Client: The target is the DNA mimic protein DMP19 C-terminal domain-containing protein from Variovorax.

Target sequence: MPNIEDFSSLSTEELVQALSISLYEPPLNRLRETLASRPEVFRVLTLVLDFDTEVSMSGILGFLENSTGQWLSETIEAFDLISANETAGILRRVHQAMNRHGITPTTLRSEVNAGTLYDVVSFGELHGAKSQAMSREVMQIAGDLYVGNPGSQEEPWRLLYEYVEPRRQQLLDVLSQI

Starting minibinder sequence: MGGIADLFYKKAARKASEGPENELKKDIKKIYELYEKTKDEKDKEKLKKALDKFFEKFPEYYEKYKKLQ

In silico complex, binder last:
Amino acid sequence: MPNIEDFSSLSTEELVQALSISLYEPPLNRLRETLASRPEVFRVLTLVLDFDTEVSMSGILGFLENSTGQWLSETIEAFDLISANETAGILRRVHQAMNRHGITPTTLRSEVNAGTLYDVVSFGELHGAKSQAMSREVMQIAGDLYVGNPGSQEEPWRLLYEYVEPRRQQLLDVLSQI
Amino acid sequence: MGGIADLFYKKAARKASEGPENELKKDIKKIYELYEKTKDEKDKEKLKKALDKFFEKFPEYYEKYKKLQ
């Protein structure tokens, strides 16, 4: 298990980079069980890392249909809290598009959980024709979105590091509870 | 570890912790397919290392998923 003293000697960027792996592994992955009740810095860090990982692997539609989508509102807030306002704005438009089509992350997740087919299944095949109009609108809004969007001068990684730096001790305190 | 192998590992580790397991199986099957299609030996080694690390950290899945290759 990582020692709190090992984390405490890292720069903030090094700490975030180490946690980008360690938060997904035992024992620290257990902290996610109570994510909603954890200090803001831990929740913000976890949600930005989860967004980056899922969108990079599966795109915005994958983010919405997997466990990450259950935290869409909190993920938007996380990007607002680090001052990544362009990213938060794009995600807000995604959320609004879903609402206009009467589709929620809970609905998408239930369909994933109920599915018996998981090879070569497209978003439309899994969620049905009613979701196709929503997915087309979402892809127009955020199809190329990821942390560090090359079409923007926003620097979400730098903003995350700046957000964490003054909150390092709170973060380290959370890590020590395991 | 960077790139696609690192992203695979993080995603698989999250799914091993949260479920559902059918999504984890899908991801592991996809990475085995990438391993077979990839010609660059350094990229193949990165993919193999990511799988090995996943099974080291989550050994309960090794017997279930080693055959998807």

Consultant: All structures and binding changes here are computed predictions, not measurements.

Client: What do K53->F and F58->Y together do to the binder's affinity?

Consultant: They reduce predicted affinity. K53, in helix 3, forms a salt bridge with target E25, and the loop residue F58 rests against target P26. The mutant has no reliable pose. Phenylalanine cannot replace lysine's charge, but either mutation could be responsible.

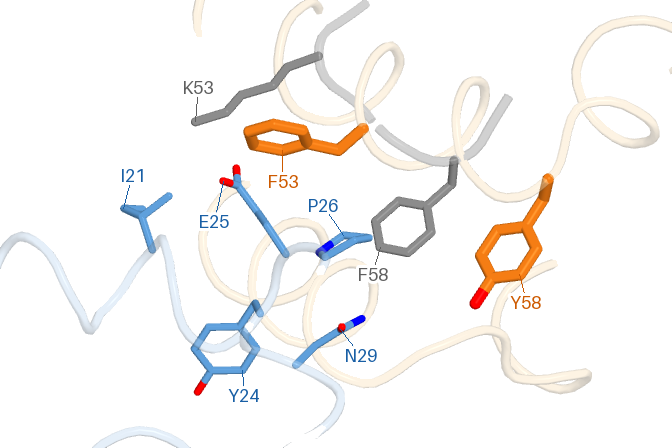
K53->F and F58->Y near target E25 and P26, with old side chains gray, new ones orange and target residues blue. Dashes in these pictures mark polar contacts in a single prediction; the text counts only contacts that most of the models share.

Client: Is the binder worse after Y9->V?

Consultant: Yes, it is predicted to bind worse. Y9, in helix 1, lies against target E25 and hydrogen-bonds to it. Valine is shorter and has no hydroxyl, so it probably cannot do either job, though the mutant's placement is uncertain.

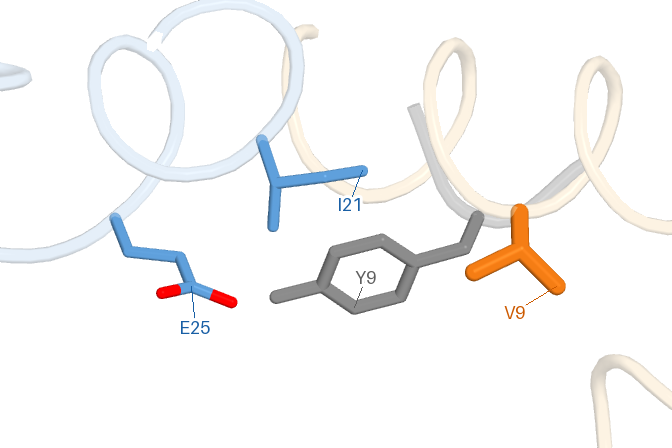
Y9->V with target I21 and E25.

Client: Predict the consequence of F8->W with K11->R for target engagement.

Consultant: Probably much stronger engagement, and this mutant becomes the working design. Both sit in helix 1. W8 only grazes target M57, where F8 made firmer contact. R11 keeps lysine's salt bridge with target E54, hydrogen bond to S58 and contact with M57. Arginine's broad charged tip may suit that polar pair better, but the contacts show no clear gain, and neither mutation can be credited alone.

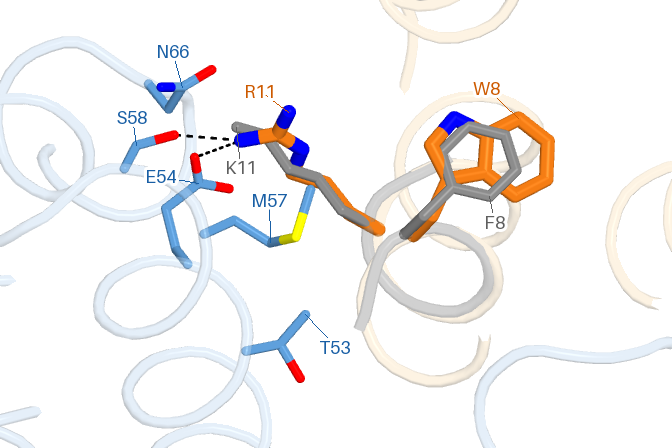
F8->W and K11->R with target E54, M57 and S58.

Client: Is it correct that the E18->K mutant outperforms the working design?

Consultant: No, it is predicted to underperform badly. E18, in helix 1, makes a salt bridge with target R32 and a hydrogen bond to S67. Lysine trades these for a hydrogen bond to the R32 backbone, and binder R14 stops packing against R32. Another positive charge beside those arginines is probably unwelcome.

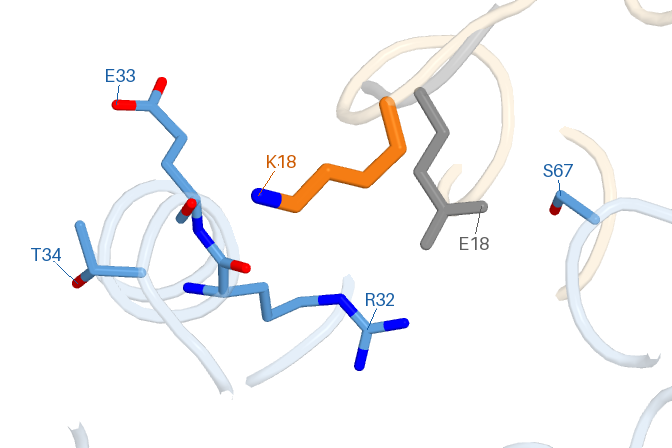
E18->K with target R32 and S67.

Client: Any binding benefit from E18->I with L24->A?

Consultant: None; the pair is a large predicted liability. The binder adopts a different pose, with I18 against target Y24 instead of R32 and S67. Binder L24, in helix 2, has no consistent target contact, and A24 merely brushes target L117. Losing the polar group at 18 may matter, but so may shrinking L24.

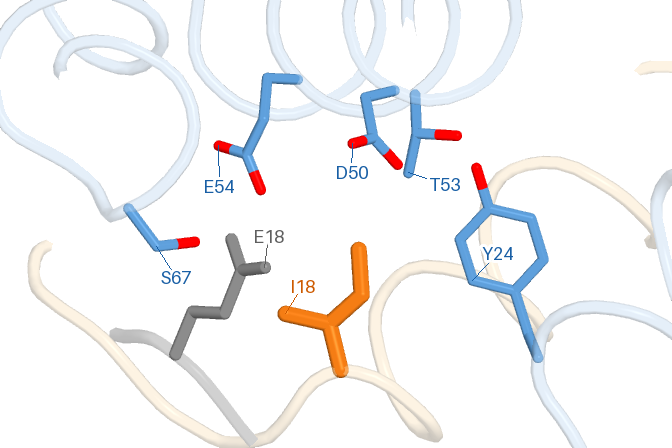
E18->I with target Y24 and S67, the old binder overlaid on the new pose.

Client: True or false: E18->Q would boost affinity.

Consultant: False; predicted affinity goes down, though less than with lysine. Glutamine keeps the hydrogen bond to target S67 but cannot form the salt bridge with R32. Since its shape is so close to glutamate's, the negative charge seems to help.

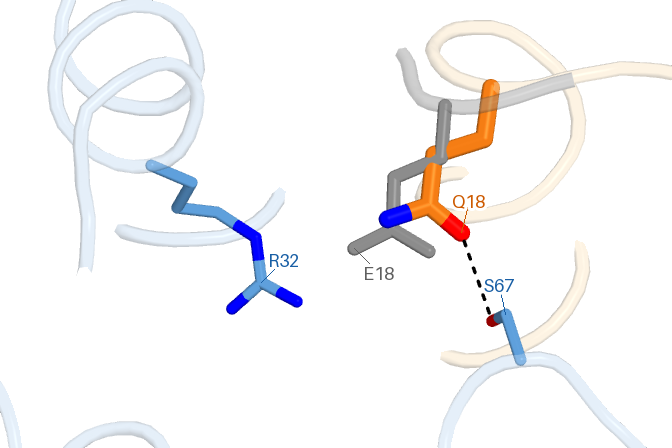
E18->Q with target R32 and S67.

Client: What does I4->L do to affinity?

Consultant: It leaves predicted affinity about level, so the working design keeps I4. This residue, early in helix 1, leans on target M57. Leucine makes lighter contact, which suggests that a snug fit here is not critical.

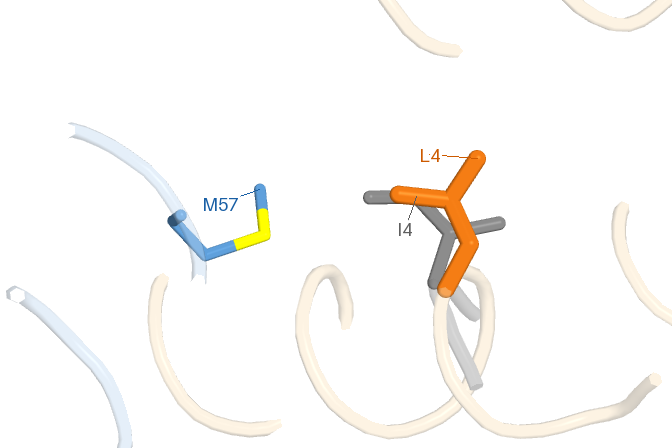
I4->L with target M57.

Client: Is the binder worse after R11->M?

Consultant: Yes, its modelled binding is far worse. Methionine still nestles against target M57, but the salt bridge with E54 and hydrogen bond to S58 disappear, as does binder R14's packing against target R32. A long nonpolar chain is apparently not enough without the charged tip.

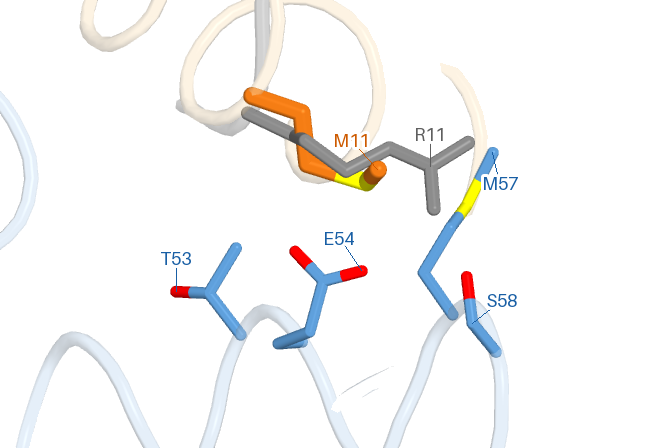
R11->M with target E54, M57 and S58.

Client: Predict the consequence of L7->F with R14->L.

Consultant: Probably much weaker engagement. Both are in helix 1. F7 keeps leucine's contacts with target S56 and M57. L14 still lies against target Y24 and R32 and removes a positive charge close to R32, but loses arginine's salt bridge with E54 and hydrogen bond to S67. The pose shifts, and binder E18 loses its bridge to R32. Those polar losses are a plausible cause, although F7 may contribute.

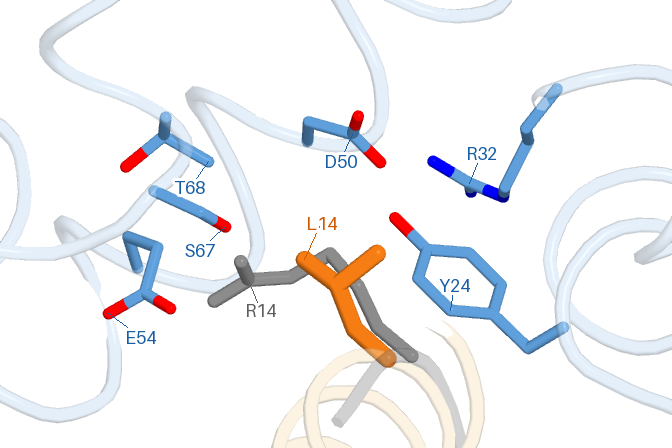
R14->L with target Y24, R32, E54 and S67.

Client: Is it correct that the E23->K mutant outperforms the working design?

Consultant: No, it falls far short in the predictions. E23, in helix 2, forms a salt bridge with target R109. The mutant has no dependable pose, but reversing the charge would likely turn that attraction into repulsion.

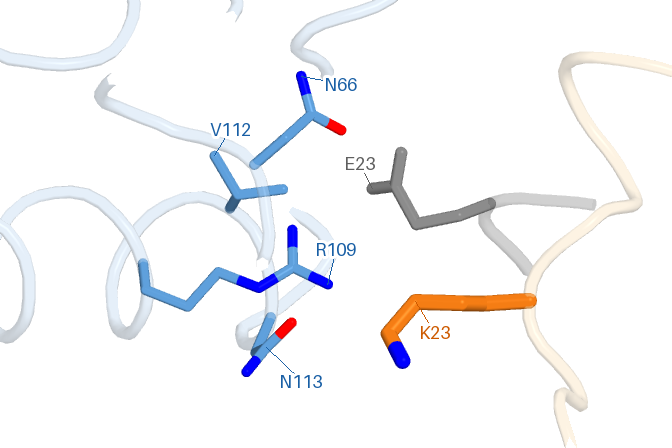
E23->K with target R109, V112 and N113.

Client: Any binding benefit from A13->E?

Consultant: None; it is expected to hurt considerably. A13, in helix 1, tucks against target Y24. The mutant cannot be placed with confidence. Glutamate may be too large for that spot, and its charge may be unwelcome so near target E25.

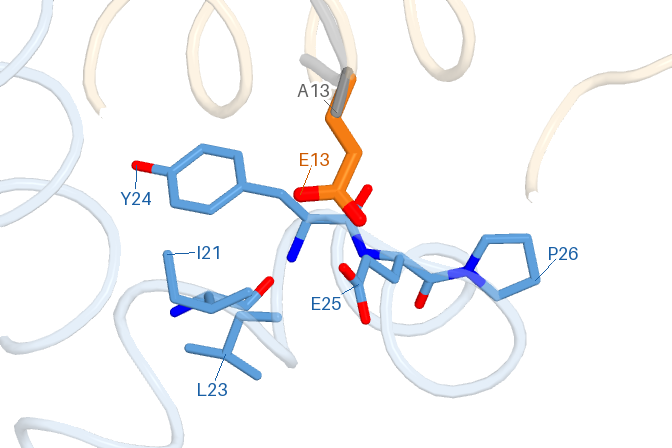
A13->E with target Y24 and E25.

Client: True or false: L7->F with E18->L would boost affinity.

Consultant: False; predicted affinity drops sharply, and no trustworthy pose emerges. L7 normally touches target S56 and M57, while E18 bonds to R32 and S67. Leucine can make neither polar interaction, which fits the other results at 18. F7 never appears alone, so its share is unknown.

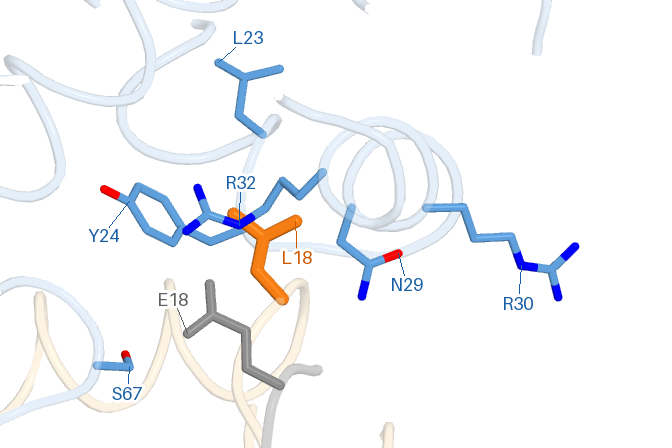
E18->L with target R32 and S67.

Client: What does P20->N do to affinity?

Consultant: It raises predicted affinity, and this mutant becomes the working design. P20, in the loop after helix 1, skims target R109 and N113; asparagine skims only R109. Binder S17 gains packing against target N29, while R14 loses its hydrogen bond to S67 and E18 its salt bridge with R32, so that bridge is not indispensable. Removing proline may let the loop settle differently, but the contacts do not clearly explain the gain.

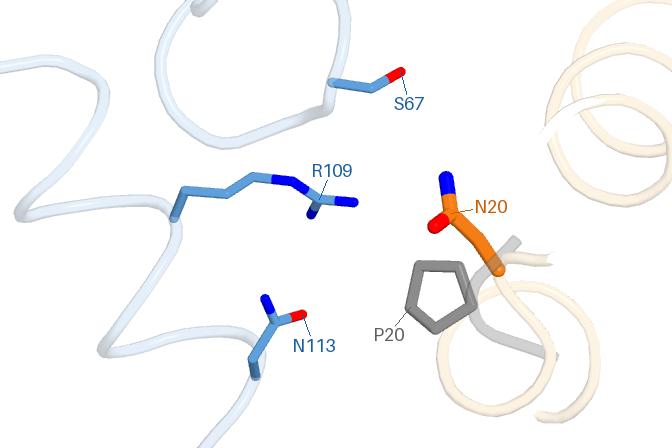
P20->N with target R109 and N113.

Client: Is the binder worse after F58->Q?

Consultant: Yes, it is predicted to bind far worse. Glutamine still reaches target P26, but binder S17 loses its hydrogen bond to N29. Aromatic rings stack well against proline, and a flexible polar chain probably gives poorer support.

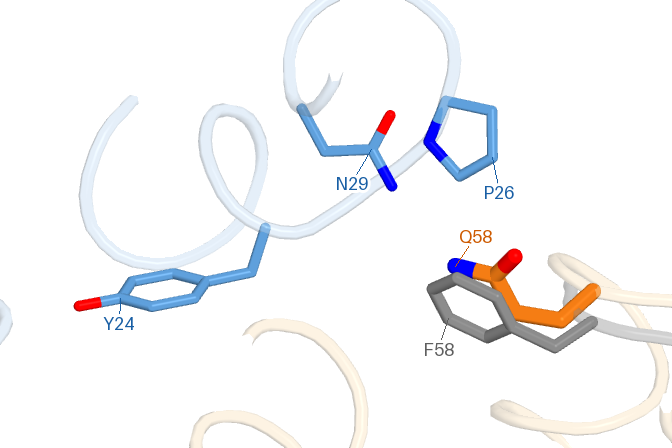
F58->Q with target P26 and N29.

Client: Predict the consequence of K10->Y.

Consultant: Probably much weaker engagement. K10, in helix 1, lays its long chain against target I21 and Y24. Tyrosine keeps only I21, and binder R14 draws away from target R32. The rigid ring may fit this site less well than a slender, flexible chain.

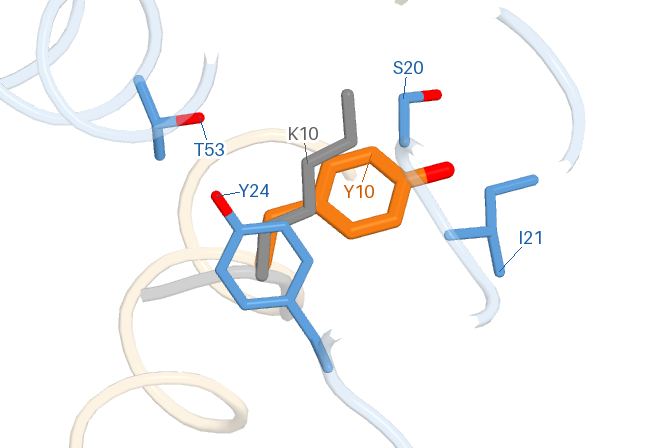
K10->Y with target I21 and Y24.

Client: Which design comes out best overall?

Consultant: The one carrying F8->W, K11->R and P20->N. It is predicted to bind far better than the start, with a confidently modelled interface.

Final sequence: MGGIADLWYKRAARKASEGNENELKKDIKKIYELYEKTKDEKDKEKLKKALDKFFEKFPEYYEKYKKLQ

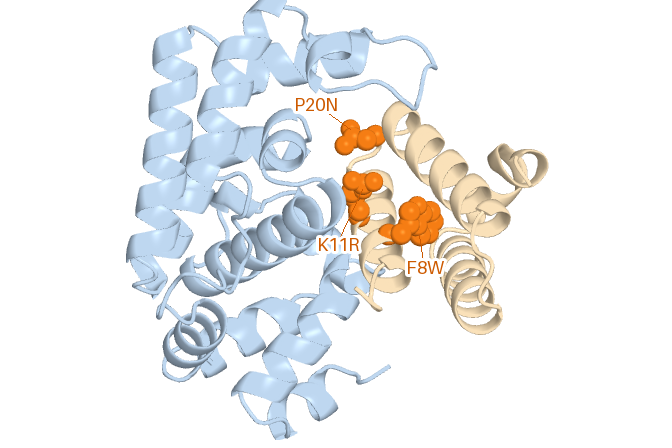
The final complex, with the target pale blue, the binder pale orange and side chains that differ from the start as orange spheres.

Client: What does this target want from a binder?

Consultant: The predictions favor an interface carried mainly by helix 1. They favor arginine at binder position 11 for target E54 and S58, tyrosine at 9 for E25, and slender lysine at 10 with small alanine at 13 against Y24. Glutamate is preferred at 18, near target R32 and S67. R14 also pairs with target E54 and is worth keeping, though it never changes alone.

Beyond that helix, they favor an acid at binder position 23 for target R109, phenylalanine at 58 against P26, and asparagine over proline at 20. Position 4 tolerates isoleucine or leucine beside target M57, while the individual value of binder W8, L7 and K53 is unresolved. They disfavor reversing the charge at 18 or 23, removing it at 11 or 18, putting a ring at 10 or an acid at 13, and giving up the rings at 9 and 58.